Biochemist: What surface does this nanobody cover on the Bacteroidota mannose-1-phosphate guanylyltransferase? Both chains are numbered sequentially, without an antibody scheme.

Target: MKPELKYIELKSGFGDTGPAWIGMAEFSKSGRTVYFNGKALKNSNAQGIAGNYYDIESGDEYWVSGIKKNGTDRHWAGGGKVMIDRNVVDLYLSLVDFNMLDKNRFDLVDILPTEKQKFAELENQKLN

Starting nanobody: QVQLQESGGGLVQPGGSLRLSCAASGSFFNLLYVGWYRQPPGKQREWVATIIGGTLTFYADSVKGRFAISRDNAKNTVYLQMNDLKPEDTAVYYCNAETRNSESWGQGTQVTVSS

The predicted pose of the binder on its target:
């Protein structure tokens, strides 16, 4: 399954003000696990309180979604800048209704692809 | 609108190498999401590799460590370097570019890995 551009926000401990990213997410073969920013996030199957995914290592809940065309991925009651991977800015701008990033809303960061094999080993241990 | 043309396919022995090229014509500056797919005989088309921008690359697990995708903006071309080829890599290989509202596909180039 090819990687896709996603909005990802940490919810546990923060409500709508947590760290948030826009970057390329990778997927397990089933599509139920999202690999992003050194983390493996598993779909909570609507069992979560604040998010739709949880970090398999920490249990922290995350919100993972597609990109809204108007750039309002963070809840209006929240705040803070969204960290966007420098390498996806042009792709992001091709998907939204504006043609430049507002530096009051976005910080440029570097997000490396996640080493998925690290988590396959951990998942195998927990399954046993 | 971007038009895509693949080249570099052929017959190769197991363990061999090939480099596929995908030449883009038209608006190359919008090659924001460029990738390679393959269709093995009798199977559905599957994703192989993607390059975003100039340097961010992703690979299917089956090819990771053996294949490398790269981009030459001066030539409006994306490459797929395929090393340590195996019989299961036999397929028609397609270049794909995605934009906001459309996809462009090449016609495909055959890669056959056989003794």
């Amino acid at each position: 399954m090819k990687p896709e551009l996603k909005y990802i926000e940490l919810k546990s401990g923060f409500g709508d003000t947590g760290p948030a990213w826009i970057g390329m997410a990778e997927f397990s073969k089933s599509g139920r696990t999202v690999y992003f920013n050194g983390k493996a996030l598993k779909n909570s199957n609507a069992q979560g309180i604040a998010g739709n995914y949880y970090d398999i290592e920490s249990g922290d809940e995350y919100w993972v979604s597609g990109i809204k065309k108007n750039g309002t991925d963070r809840h209006w009651a929240g705040g803070g800048k969204v960290m966007i991977d420098r390498n996806v800015v042009d792709l992001y701008l091709s998907l939204v209704d504006f043609n430049m990033l507002d530096k009051n809303r976005f910080d440029l960061v570097d997000i490396l692809p996640t080493e998925k094999q690290k988590f396959a080993e951990l998942e195998n241990q927990k399954l046993n | 609108q971007v038009q895509l043309q693949e080249s570099g396919g052929g017959l190769v022995q197991p363990g061999g190498s090939l480099r596929l090229s995908c030449a883009a014509s038209g608006s190359f500056f919008n090659l924001l999401y460029v990738g390679w797919y393959r269709q093995p005989p009798g199977k559905q088309r599957e994703w192989v590799a993607t390059i975003i921008g100039g340097t961010l690359t992703f690979y299917a697990d089956s090819v990771k460590g053996r294949f490398a995708i790269s981009r030459d903006n001066a030539k409006n071309t994306v490459y797929l370097q395929m090393n340590d080829l195996k019989p299961e890599d036999t397929a028609v290989y397609y270049c794909n570019a995605e934009t906001r509202n459309s996809e462009s596909w090449g016609q495909g180039t055959q890669v056959t890995v056989s003794s």

Structural biologist: It covers the target's N-terminal M1, K2 and P3, the strand residue M24, and a helix bearing D90, L91, S94 and L95, with N87, D97 and K116 nearby. Structures and outcomes alike are computed, and nothing here is measured.

Biochemist: What does L56N do in the binder's CDR2?

Structural biologist: It is disfavored by the calculation. The leucine rests against target N87 and P113, but the variant has no reliably predicted pose, so its contacts cannot explain why.

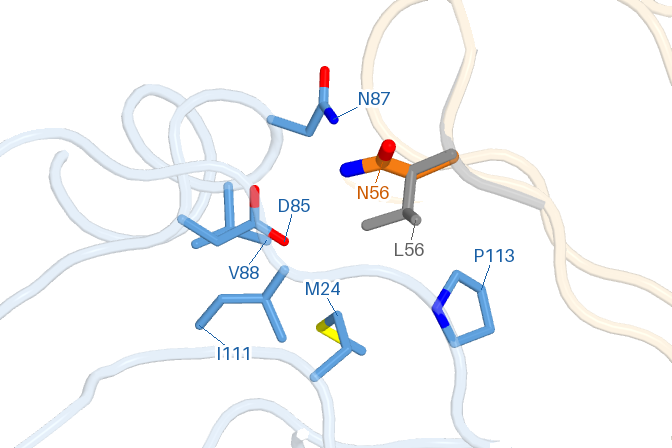
L56N on the earlier pose, with the old side chain gray, the new one orange, and target M24, D85, N87, V88, I111 and P113 blue. Each close-up shows one of several predicted models, with close polar atoms joined by dashes; the text goes by what most predictions agree on, which may be fewer bonds.

Biochemist: And L56T?

Structural biologist: It underperforms in silico. Threonine only grazes target N87, and both it and binder F58 lose P113. Binder Y33 gains a backbone hydrogen bond to target L5, apparently too little compensation.

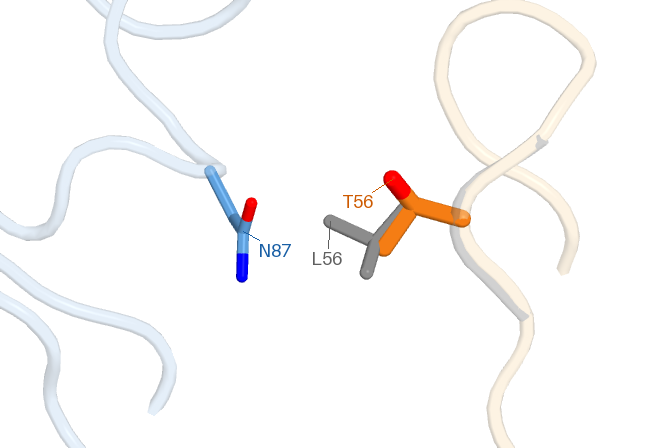
L56T beside target N87, with the old binder laid onto the new pose.

Biochemist: What about L32Y in CDR1?

Structural biologist: The calculation is essentially indifferent. Tyrosine trades leucine's contacts with target D90 and L91 for S94, and binder T55 loses its hydrogen bond to target N87. The starting design remains the current lead.

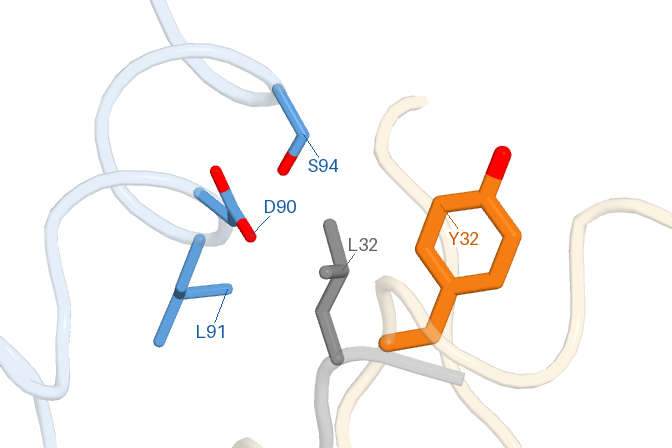
L32Y with target D90, L91 and S94.

Biochemist: How does R100E in CDR3 fare?

Structural biologist: It is computed to be unfavorable. Arginine forms a salt bridge with target D97 and a hydrogen bond to the V96 backbone. Glutamate loses both and merely brushes K69 and S94, suggesting that this site suits a positive hydrogen-bond donor.

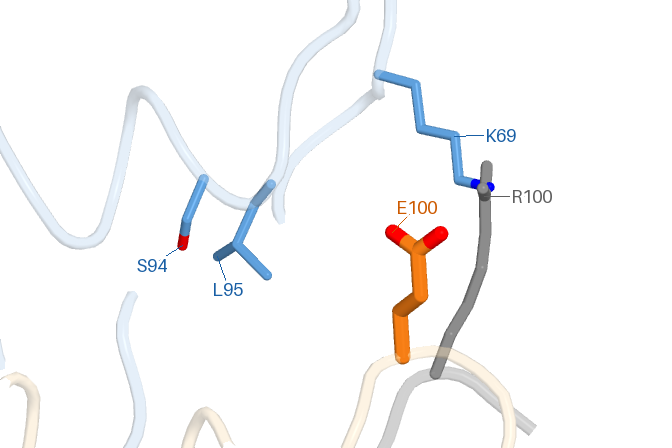
R100E with target K69, S94 and L95, the old binder laid onto the new pose.

Biochemist: What about T55G in CDR2?

Structural biologist: It outperforms in silico and becomes the current lead. Glycine gives up the hydrogen bond to target N87 and makes no consistent contact, while binder L56 and F58 lose some packing. However, binder L32 gains target S94 and L95, and binder Y33 gains E4. A more flexible loop may let the nanobody settle differently.

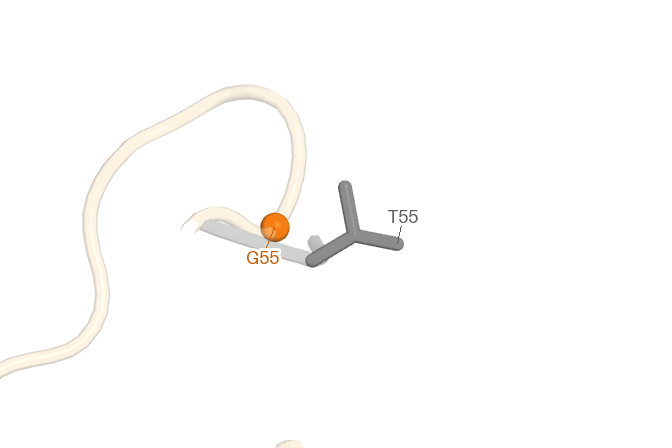
T55G with the old binder laid onto the new pose and no target residue near enough to draw.

Biochemist: And G53S+E98D, spanning CDR2 and CDR3?

Structural biologist: The pair is computed to be neutral and is not kept. Serine meets target L91, where glycine only skims N87, and aspartate preserves glutamate's salt bridge to target K2.

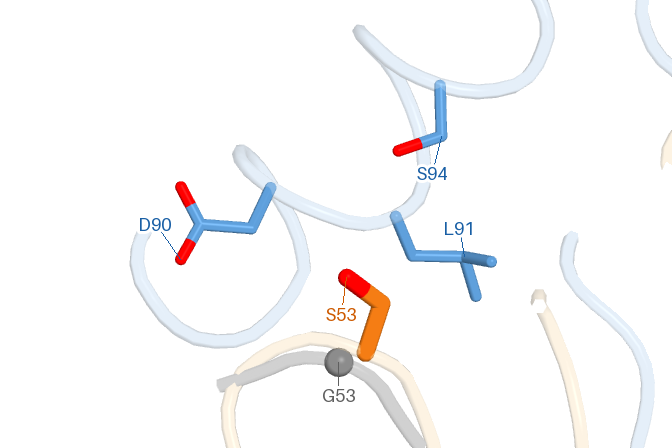
G53S with target D90, L91 and S94.

Biochemist: What does L32G+N101D, in CDR1 and CDR3, do?

Structural biologist: It is favored by the calculation, and both mutations join the current lead. Glycine surrenders most of leucine's packing on target L91, S94 and L95. Aspartate replaces a hydrogen bond to target K69 with a glancing contact, while binder R100 regains its bond to the V96 backbone. A negative charge near K69 may help, but neither mutation can be credited alone.

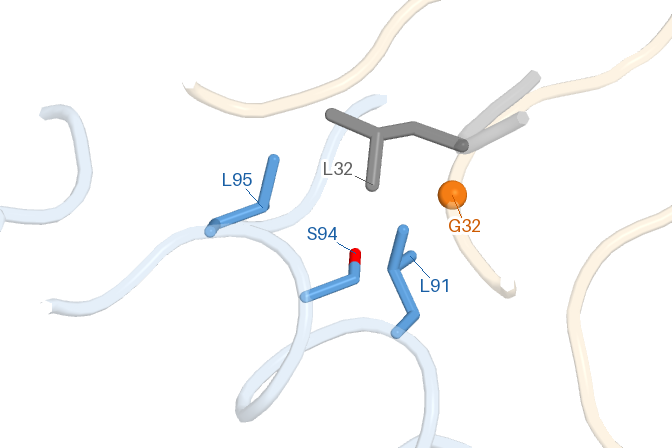
L32G with target L91, S94 and L95.

Biochemist: How about L56Y?

Structural biologist: This variant underperforms in silico. In the current lead, leucine again lies against target N87. Tyrosine keeps that contact and adds a hydrogen bond to it, so the contacts do not explain the decline.

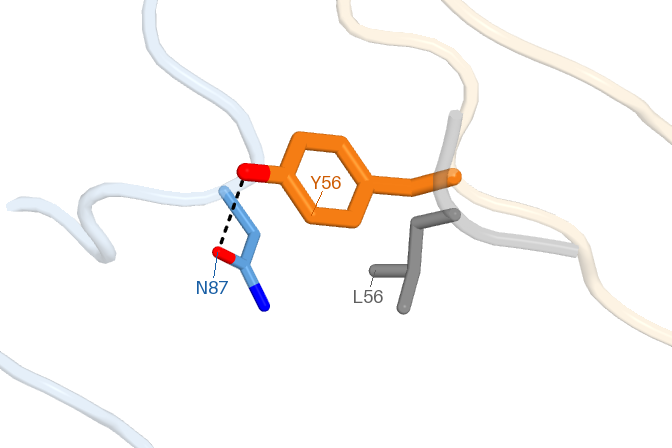
L56Y beside target N87.

Biochemist: And G53L in CDR2?

Structural biologist: It is computed to be favorable and is carried forward. Glycine hardly reaches target N87 and D90, whereas leucine nestles against D90 and L91, and binder Y33 recovers contact with target K2. Leucine plausibly covers more nonpolar helix surface than glycine or serine can.

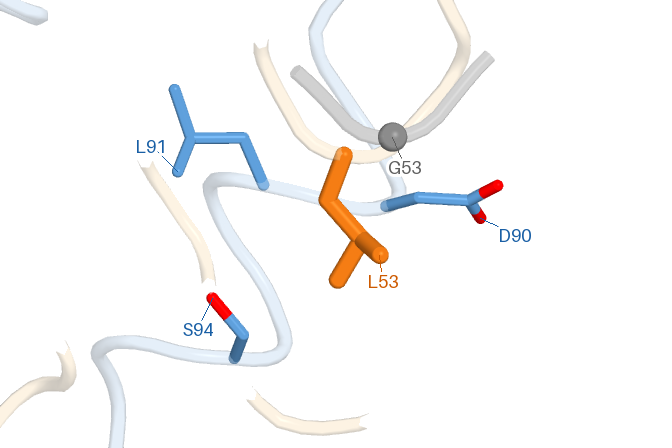
G53L with target D90, L91 and S94.

Biochemist: What happens with R100K?

Structural biologist: It performs about equally in silico, so arginine stays. Lysine retains the salt bridge to target D97, the V96 backbone bond and packing on K69 and L95. Given the glutamate result, positive charge seems more important than which residue supplies it.

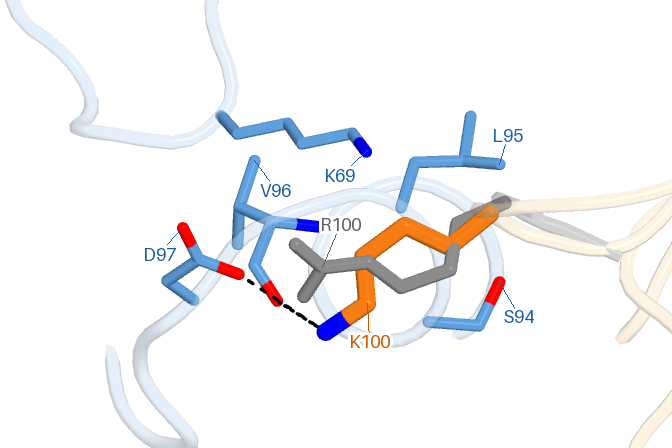
R100K with target K69, S94, L95, V96 and D97.

Biochemist: What about Y33W+G54T, in CDR1 and CDR2?

Structural biologist: The calculation disfavors it. Tryptophan keeps target K2 and L91, exchanges E4 for L95, and moves the backbone hydrogen bond from L5 to P3. Where glycine only grazes target D90, threonine contacts N87, V88 and D90 and bonds to the N87 backbone. The added bulk may disturb the fit, but either mutation could be responsible.

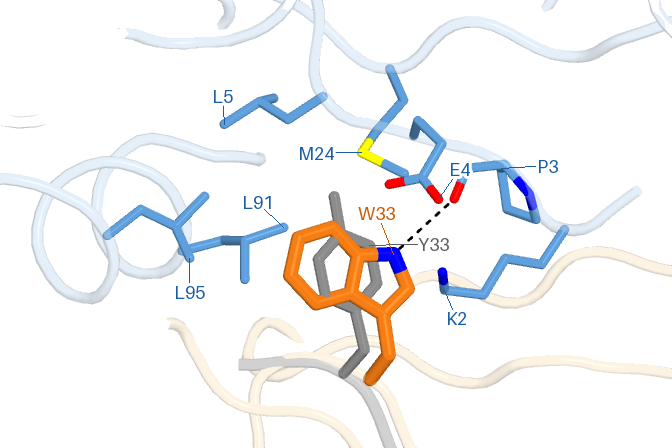
Y33W with target K2, P3, E4, L5, M24, L91 and L95.

Biochemist: And E98D alone?

Structural biologist: It makes no clear computed difference, and glutamate stays. Both acids pair with target K2, whose flexible side chain presumably accommodates either length.

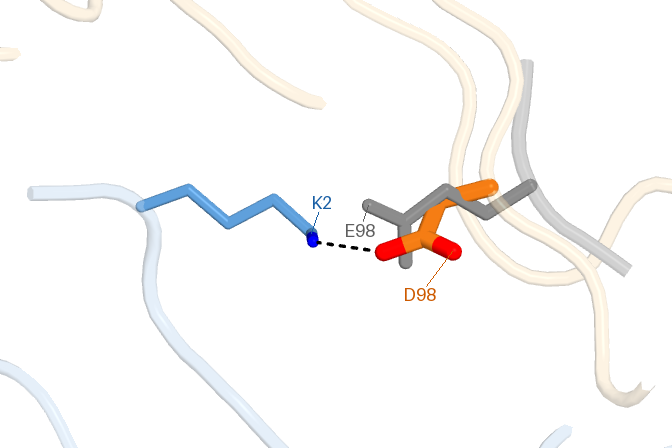
E98D beside target K2.

Biochemist: How does I52L in CDR2 fare?

Structural biologist: It is strongly disfavored by the calculation. Both isomers sit against target M24 and L91, although binder Y33 loses target K2 and binder R100 loses its packing on K69. Those changes hardly explain so large a drop. Isoleucine's branching near the backbone may help position the interface.

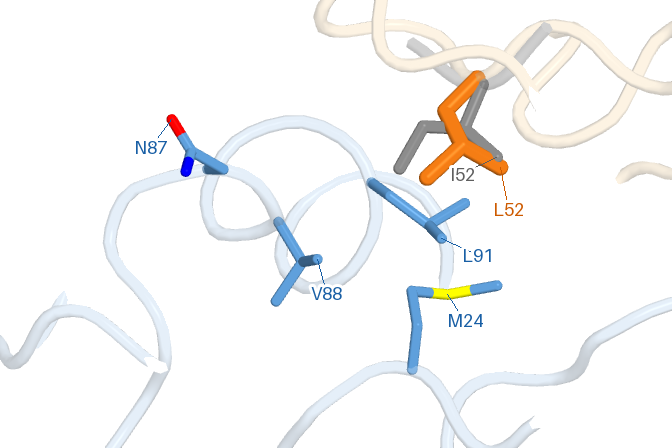
I52L with target M24, N87, V88 and L91.

Biochemist: What about F58L, also in CDR2?

Structural biologist: It comes out level in silico and is not adopted. Leucine covers target P3 and M24 as phenylalanine does, so the aromatic ring appears dispensable. Nearby, binder I52 gains target V88 while binder L53 loses L91.

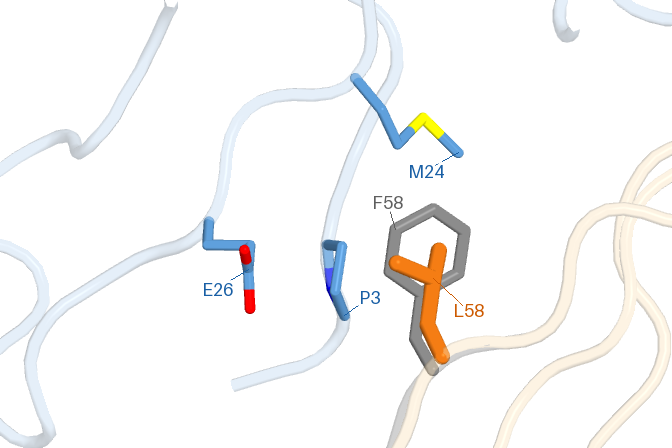
F58L with target P3, M24 and E26.

Biochemist: And Y33Q?

Structural biologist: It is computed to be unfavorable. Glutamine retains target L91 but loses K2, E4 and the L5 backbone bond. Tyrosine's ring and hydroxyl probably provide a shape and reach that neither glutamine nor tryptophan reproduces.

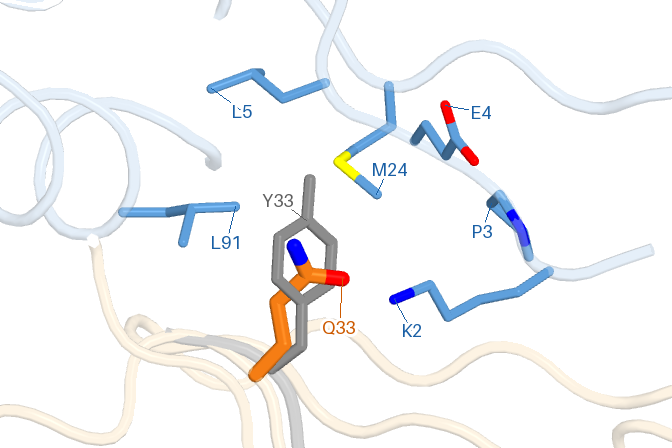
Y33Q with target K2, P3, E4, L5, M24 and L91.

Biochemist: Which design is best overall?

Structural biologist: L32G+G53L+T55G+N101D, which far outperforms the start in silico and has a confidently predicted interface.

Final nanobody: QVQLQESGGGLVQPGGSLRLSCAASGSFFNLGYVGWYRQPPGKQREWVATIILGGLTFYADSVKGRFAISRDNAKNTVYLQMNDLKPEDTAVYYCNAETRDSESWGQGTQVTVSS

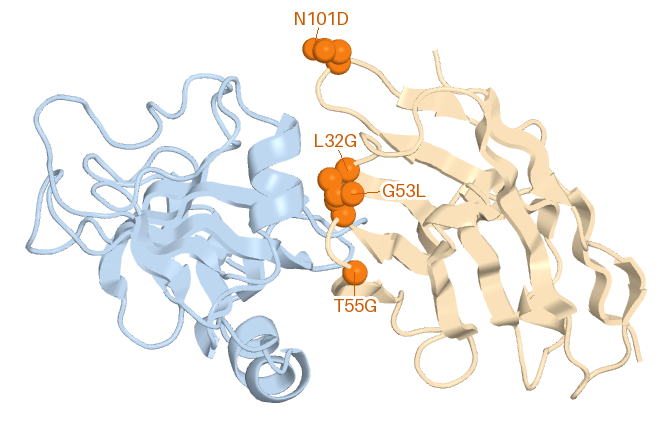
The final complex, with the target pale blue, the binder pale orange and side chains that differ from the start as orange spheres.

Biochemist: So what does this target want from a binder?

Structural biologist: The predictions favor a nonpolar center: binder I52 against target M24 and L91, leucine at 53 against the helix, and phenylalanine or leucine at 58 over P3 and M24. Binder Y33 bonds to the target's L5 backbone, while framework W47, never varied, covers the N terminus.

Around that center, they favor complementary charges: either acid at binder 98 for target K2, and arginine or lysine at 100 for D97. The final model also pairs binder D101 with target K69 and binder D61 with K116, though neither is tested alone. Glycine is favored at binder 55, and at 32 in combination with D101.

The calculations argue against an acid at binder 100, glutamine at 33, Y33W+G54T, replacing L56 with asparagine, threonine or tyrosine, and especially the seemingly conservative I52L.